# Mutating a nanobody against a Tenacibaculum pentapeptide repeat protein

The target is a pentapeptide repeat-containing protein from Tenacibaculum.

Target sequence: MNDYYDNETFKKVAFTNDQISRSDFDFCIFENCDFSDMHIVNSEFLECEFIDCNLSNTRLKESSFKEVHFYSSKLLGIKFYEIDPFLLKINFTDCQVDYSSFYQLKMQNFQFVNCSVKEVDFTEANLQFSYFDDCDLLGSIFEASDLRNVNFKTARNFSIDLESNRVEKAIFSKDNVANLLEKYKIKIVS

Starting nanobody, numbered sequentially along the chain: QVQLQESGGGLVQAGGSLRLSCAASGRTPWIIAMGWYRQAPGKERELVATIYANGITEYADSVRGRFTIARDNAKNTVYLQMNSLNPEDTAVYYCNAGRFSASRDEDIDYWGQGTQVTVSS

A model of the two together, with the target as the first chain:
Amino acid sequence: MNDYYDNETFKKVAFTNDQISRSDFDFCIFENCDFSDMHIVNSEFLECEFIDCNLSNTRLKESSFKEVHFYSSKLLGIKFYEIDPFLLKINFTDCQVDYSSFYQLKMQNFQFVNCSVKEVDFTEANLQFSYFDDCDLLGSIFEASDLRNVNFKTARNFSIDLESNRVEKAIFSKDNVANLLEKYKIKIVS
Amino acid sequence: QVQLQESGGGLVQAGGSLRLSCAASGRTPWIIAMGWYRQAPGKERELVATIYANGITEYADSVRGRFTIARDNAKNTVYLQMNSLNPEDTAVYYCNAGRFSASRDEDIDYWGQGTQVTVSS
Repeated sequence: MNDYYDNETFKKVAFTNDQISRSDFDFCIFENCDFSDMHIVNSEFLECEFIDCNLSNTRLKESSFKEVHFYSSKLLGIKFYEIDPFLLKINFTDCQVDYSSFYQLKMQNFQFVNCSVKEVDFTEANLQFSYFDDCDLLGSIFEASDLRNVNFKTARNFSIDLESNRVEKAIFSKDNVANLLEKYKIKIVS
Repeated sequence: QVQLQESGGGLVQAGGSLRLSCAASGRTPWIIAMGWYRQAPGKERELVATIYANGITEYADSVRGRFTIARDNAKNTVYLQMNSLNPEDTAVYYCNAGRFSASRDEDIDYWGQGTQVTVSS
């Protein structure tokens, strides 16, 4: 039986692994909490917000994230494929998710707004209808990914092979569509 | 729960324009799509236009090029600009919003009460 928290705000709380694990949080807000290098095991986050939090190198083993939003937070080196995929829905605003992996994740409708998304593994991820708004995707990997209806209009520095990904109806801008031609090593002039 | 309030319907002459509005209230941050359906007397309700949270839009073939859907994220309001209206556009127009349900493995649809649009010849 998990501990239960409802509609609470945790500001600058120094959780231990035991305090944050095996716990269900409904409509909770975490402000300025440092979870870095911690293990959050078998917890459920339902409609929670994380604001100014550090989750870098946090292990999220078997925890679930249902309609969760991260604001102004660091999520460096996260293995998102370790989380419970049931009803998974996460949005990121003003976040750093660099060096993380979304390998094989069902992440339809994820929104990244003004995020650093560098060196991230999206191999075999289902990203349909997701949004990379004003995001830096330098070094991120899209291989065998489902990118149908993804909005890349304002995304930067991506490298996507059209032959190895599903890209029907994906949106690119006139300024960034040339990134799709990088592998052909052509010269594009203005 | 999400509540939808429609406005902007009415009577218009063929060739004219109307702008429908639909404001969503309640627990709205998790609405993944909003849109419009319409139902003419004796006909089935049909999709008119949809706008997704990532800004992608879809239109029924019968309205493409004449109708434009737009979303004001700050107000959680969706607008349908209807131009070059013809009598076949006469219908009750319903706002629709889809929310992902964390407690179920399916999307939840919310519907407005409908607003009448009548296009006279």

Nothing here is measured; every structure and every effect on binding is a computed prediction.

1. Ile32Arg changes a CDR1 residue that only grazes the target's Asn109. Its predicted effect on binding is unfavorable. The variant has no reliable pose, so its contacts cannot be read, but a long, charged side chain may be hard to fit where a compact hydrophobic one sits. The starting design remains the baseline, the best design so far.

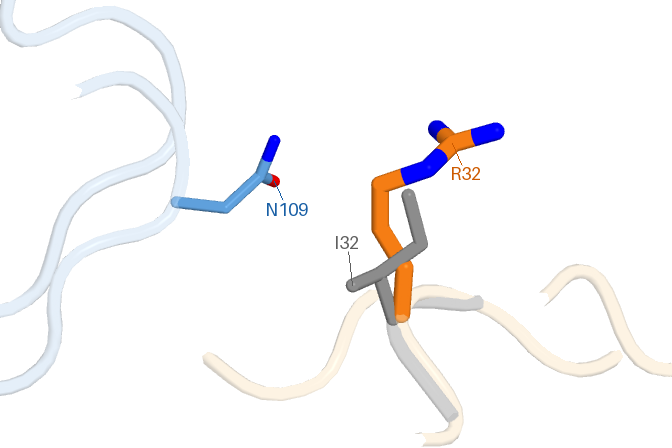
Ile32Arg, laid onto the baseline pose near the target's Asn109, with the old side chain gray, the new one orange and target residues blue. Throughout, dashed lines are the polar contacts of just the one model drawn; the discussion ignores those that don't recur across predictions.

2. Asn54Trp replaces a well-connected CDR2 residue. Asn54 hydrogen-bonds to the target's backbone at Phe129, Ser130 and Asn149, packs against its Phe129, Tyr131 and Asn151, and bonds to Asn151 through its own backbone. The mutation is predicted to impair binding, and no dependable pose emerges. A bulky indole probably cannot reproduce the hydrogen bonds of a small amide. Asn54 stays.

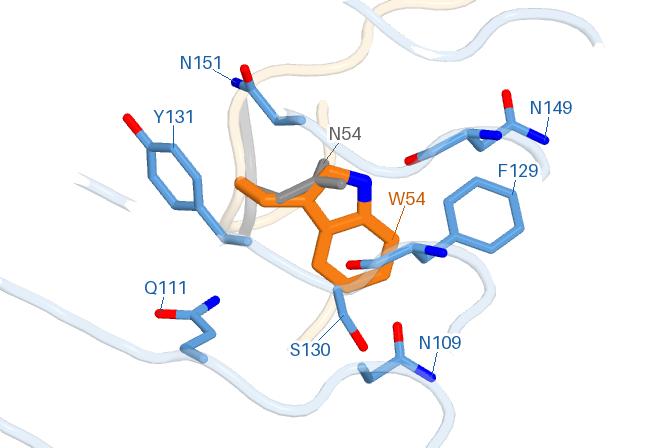
Asn54Trp, laid onto the baseline pose beside the target's Phe129, Ser130, Tyr131, Asn149 and Asn151.

3. Tyr52Gly removes the CDR2 side chain that rests on the target's Phe129. Against this target, it makes for a worse binder in the prediction, with no clear placement. Glycine offers nothing to cover the phenyl ring and may also loosen the loop, so the baseline keeps its tyrosine.

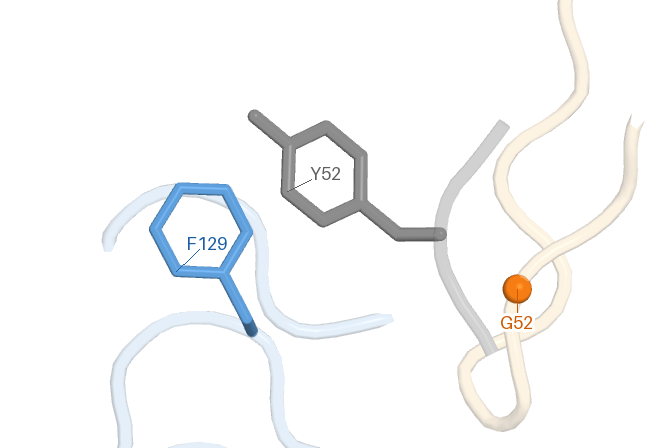
Tyr52Gly beside the target's Phe129.

4. Ala102Arg enlarges a CDR3 residue that lies against the target's Lys66 and Glu67. The computed affinity trails that of the baseline, and the pose is uncertain. Although arginine could in principle pair with the glutamate, it may be too large for this spot or be repelled by the lysine. The mutation is dropped.

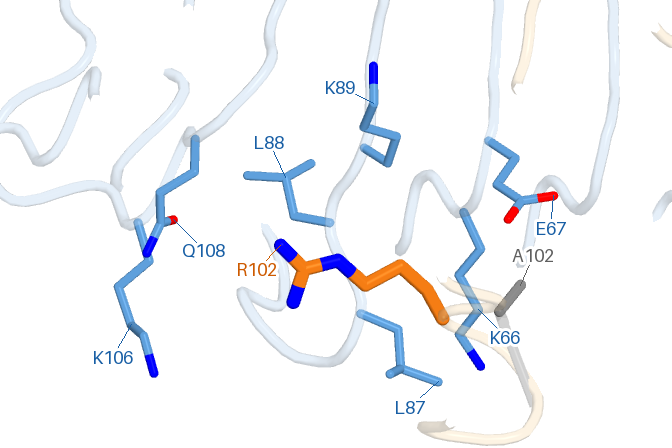
Ala102Arg among target residues including Lys66, Glu67, Leu87 and Lys89.

5. Consider Asn54Ser, which puts a smaller polar residue at the CDR2 position that bonds to the target's backbone at Phe129, Ser130 and Asn149. It is expected to worsen binding, and again there is no trustworthy pose. Since both a larger and a smaller replacement lose ground, the site seems to need asparagine's particular reach and its ability to donate and accept hydrogen bonds. The baseline is unchanged.

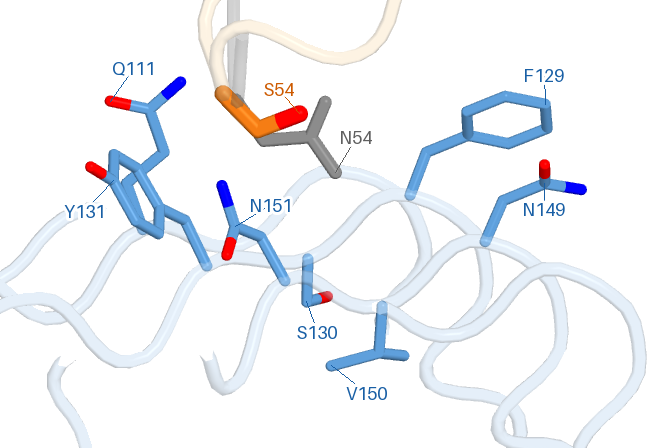
Asn54Ser, laid onto the baseline pose near the target's Phe129, Ser130, Asn149 and Asn151.

6. Ser103Arg alters a CDR3 residue that has no consistent contact with the target. In this variant, the binder's modelled hold is stronger. Arg103 forms salt bridges with the target's Asp26 and Glu47 and packs on its Phe27, while the binder's Trp30 gains contact with the target's Asn91. Arginine's length and positive charge likely let it reach an acidic patch that serine cannot. This variant becomes the baseline.

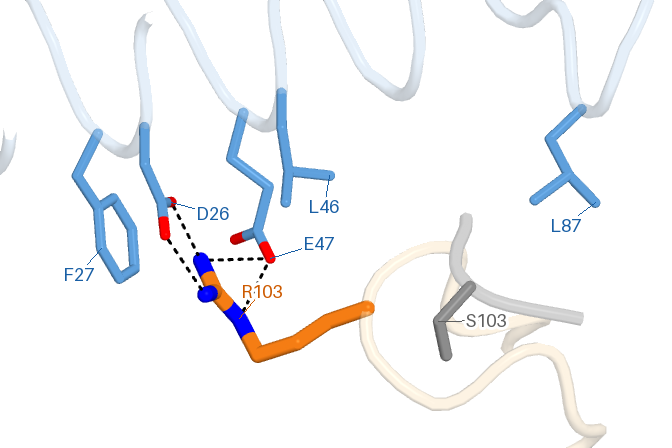
Ser103Arg with the target's Asp26, Phe27 and Glu47.

7. Asp105Gly removes a CDR3 side chain that packs against the target's Leu87. The predicted effect on binding is favorable. Gly105 only brushes that leucine, so the contacts do not explain the gain. Possibly it helps to take a charge away from a hydrophobic neighbor, or to give the loop more freedom. Gly105 is carried forward along with Arg103.

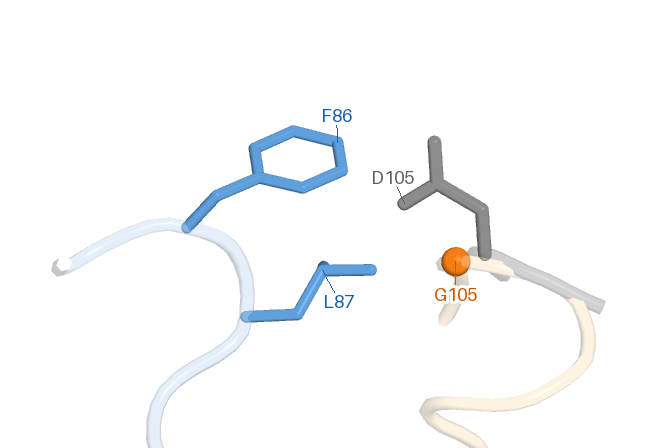
Asp105Gly near the target's Phe86 and Leu87.

8. Tyr52Leu swaps the aromatic ring on the target's Phe129 for a branched aliphatic side chain. It is predicted to improve binding. Leu52 still packs on Phe129, the binder's Ile56 now joins it there, and the binder's Ala102 reaches the target's Leu87. Meanwhile, the binder's Asn54 loses its hydrogen bond to the target's Ser130 and its packing on Asn151. Set beside the glycine result, this suggests that position 52 needs hydrophobic bulk but not necessarily a ring. Leu52 enters the baseline.

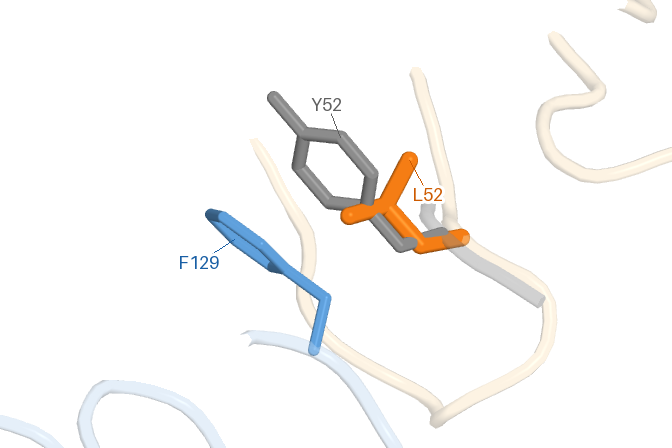
Tyr52Leu against the target's Phe129.

9. Pro29Lys/Leu52Tyr/Gly98Leu touches each of the CDRs. In CDR1, Pro29 only skims the target's His69, Tyr71 and Asn91; in CDR2, Leu52 packs on its Phe129; and in CDR3, Gly98 makes no lasting contact. The combination makes for a better predicted binder. Lys29 forms a salt bridge with the target's Glu49, hydrogen-bonds to Tyr71 and packs on His69. Tyr52 sits on Phe129, and Leu98 stays clear of the target.

Elsewhere in the binder, Asn54 recovers its contacts with the target's Ser130 and Asn151, and Phe100 picks up Glu67, while Trp30 lets go of His69 and Ile56 of Phe129. The lysine's new polar contacts are a plausible source of the gain, but no variant tests it alone. All three mutations pass into the baseline.

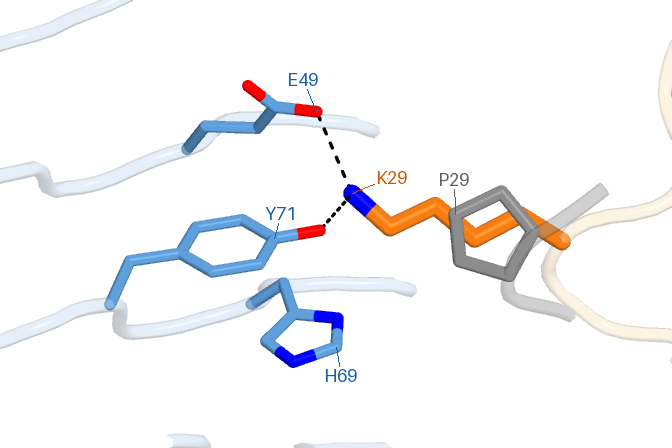
Pro29Lys with the target's Glu49, His69 and Tyr71.

10. Arg99Val replaces a CDR3 residue that forms a salt bridge with the target's Glu67. The computed affinity roughly equals that of the baseline. Val99 has no stable target contact, and the binder's Ile32 slips off the target's Asn109. The lost bridge apparently adds little, as can happen when water competes for both charges. With nothing gained, Arg99 is retained.

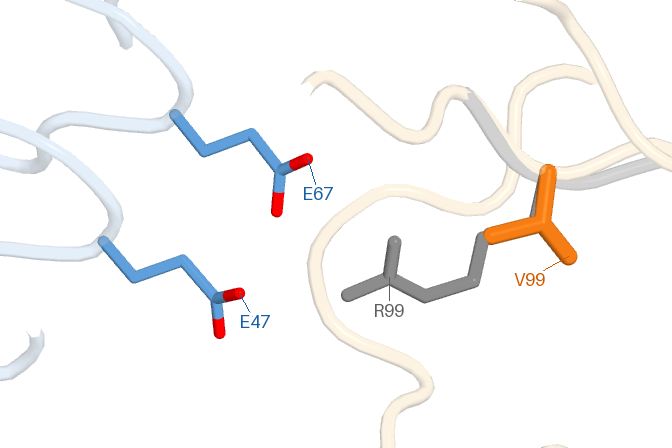
Arg99Val near the target's Glu47 and Glu67.

11. Consider Ala53Gln/Asn54Phe/Gly105Tyr, which enlarges each residue it changes. Ala53 in CDR2 lightly touches the target's Gln111 and Tyr131, Asn54 bonds to its backbone at Phe129, Ser130 and Asn149, and Gly105 in CDR3 grazes its Leu87. The set is expected to worsen binding greatly, and it yields no credible pose. Losing Asn54 is a likely contributor, given the earlier substitutions there, but crowding at position 53 or 105 could also matter. None of these mutations is kept.

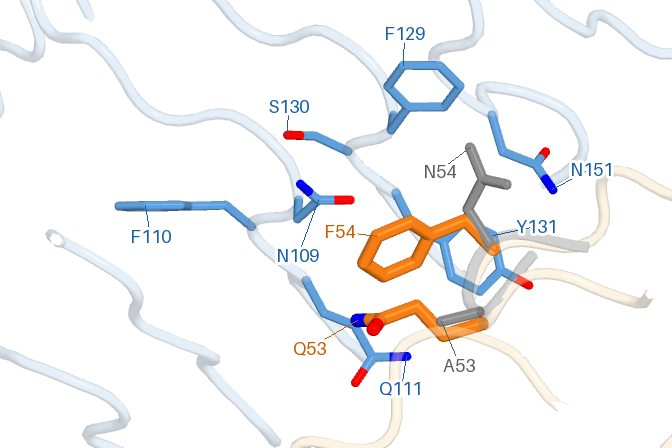
Asn54Phe and Ala53Gln near the target's Gln111, Phe129, Ser130, Tyr131 and Asn151.

12. Arg103Thr shortens the CDR3 residue that pairs with the target's Asp26 and Glu47 and, in the current baseline, packs on its Leu46. The binder's modelled hold is far weaker in this variant. Thr103 makes only glancing contact with Leu46, and the salt bridges are gone. This mirrors the gain from Ser103Arg and suggests that a short, neutral side chain cannot serve the acidic patch. Arg103 remains.

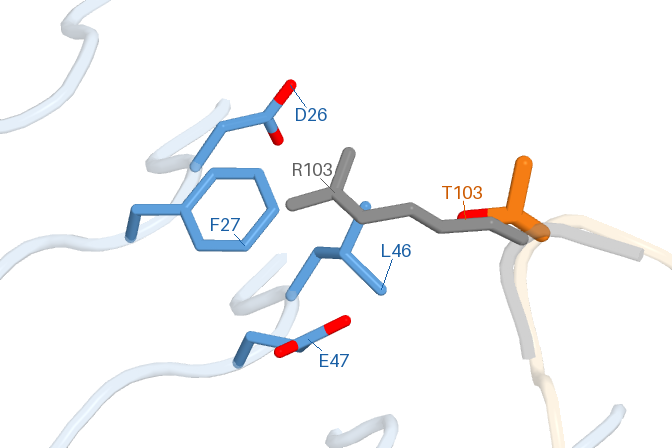
Arg103Thr with the target's Asp26, Leu46 and Glu47.

13. Tyr52Phe removes the hydroxyl from the ring that lies on the target's Phe129. Its predicted effect on binding is essentially nil. Phe52 packs on the same residue, which implies that the hydrophobic surface does the work and the hydroxyl is dispensable. The baseline keeps Tyr52.

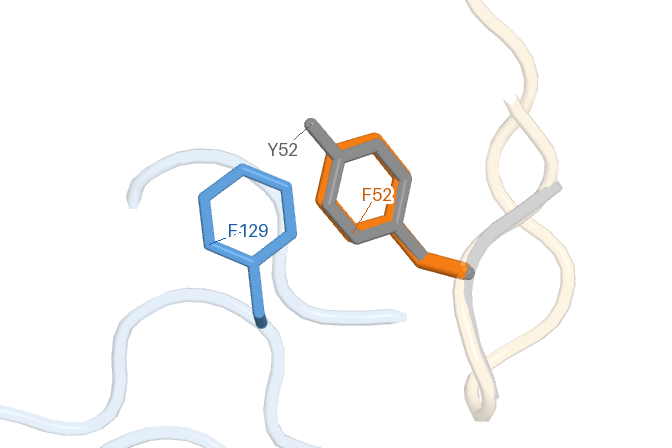
Tyr52Phe against the target's Phe129.

14. Arg27Phe/Ile56Asn/Arg103Gln alters both ends of the interface. Arg27 in CDR1 pairs with the target's Glu47, Ile56 in CDR2 packs on its Asn149 and Ile171, and Arg103 bridges to its Asp26 and Glu47 while resting on Leu46. Together the mutations are predicted to impair binding severely. Neither Phe27 nor Gln103 of the binder keeps a steady contact. Asn56 preserves the packing and adds hydrogen bonds to the target's Asn149 and the backbone of Lys169, and the binder's Glu58 gains a salt bridge to that lysine.

Giving up the arginines at the acidic patch probably outweighs these additions, in line with Arg103Thr. The separate effects of Phe27 and Asn56 remain unknown, and the baseline stands.

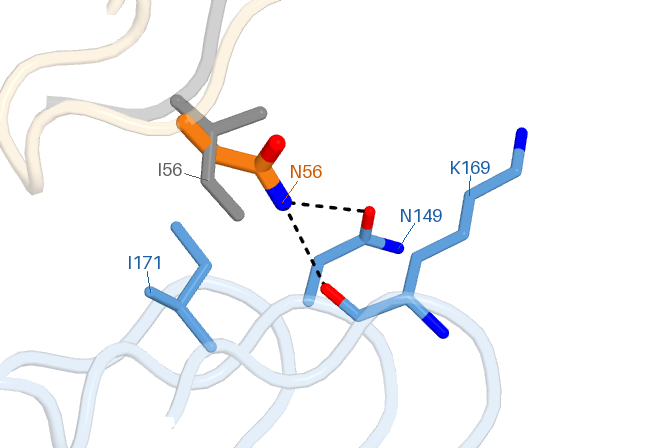
Ile56Asn with the target's Asn149, Lys169 and Ile171.

15. Trp30Phe shrinks the CDR1 ring that lies across the target's Glu67, Val68, Lys89, Ile90 and Asn91. It makes for a binder of about the same predicted strength. Phe30 covers the same residues, although the binder's Ile32 loses its packing on the target's Asn109. A smaller aromatic ring seems sufficient here but brings no advantage, so Trp30 stays.

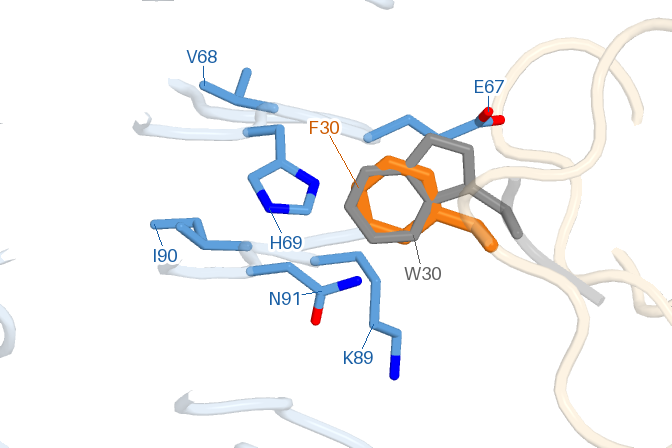
Trp30Phe over the target's Glu67, Val68, Lys89, Ile90 and Asn91.

The best design overall is variant 9, which differs from the start by Pro29Lys/Gly98Leu/Ser103Arg/Asp105Gly. It is predicted to bind far better than the starting nanobody, and its interface is modelled with confidence.

Final sequence: QVQLQESGGGLVQAGGSLRLSCAASGRTKWIIAMGWYRQAPGKERELVATIYANGITEYADSVRGRFTIARDNAKNTVYLQMNSLNPEDTAVYYCNALRFSARRGEDIDYWGQGTQVTVSS

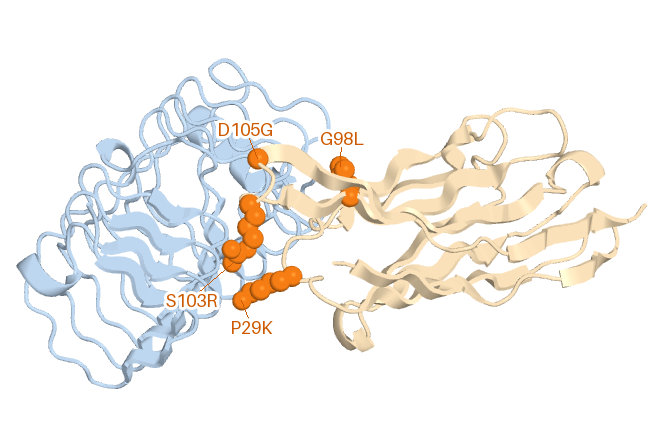
The final complex, with the target pale blue, the binder pale orange and the side chains that differ from the start as orange spheres.

The predictions favor a binder that brings positive charge to the target's acidic patch. The clearest case is arginine at binder position 103, reaching the target's Asp26 and Glu47. The binder's Arg27 and Lys29 extend the pattern to Glu47 and Glu49, though neither is tested alone, while the bridge from its Arg99 to Glu67 appears optional.

At the other end of the interface, the predictions favor asparagine at binder position 54 to bond with the target's backbone, and a sizeable hydrophobic residue at 52 to cover the target's Phe129: tyrosine, phenylalanine or leucine, with leucine ahead of tyrosine in their one direct comparison. In between, either tryptophan or phenylalanine suits binder position 30, and glycine is preferred to aspartate at 105.

The changes to avoid in the binder, according to these predictions, are replacing Asn54, stripping position 52 down to glycine, putting a short neutral residue at 103, and placing arginine at 32 or 102. Added positive charge seems to help only where it has both room and an acidic partner.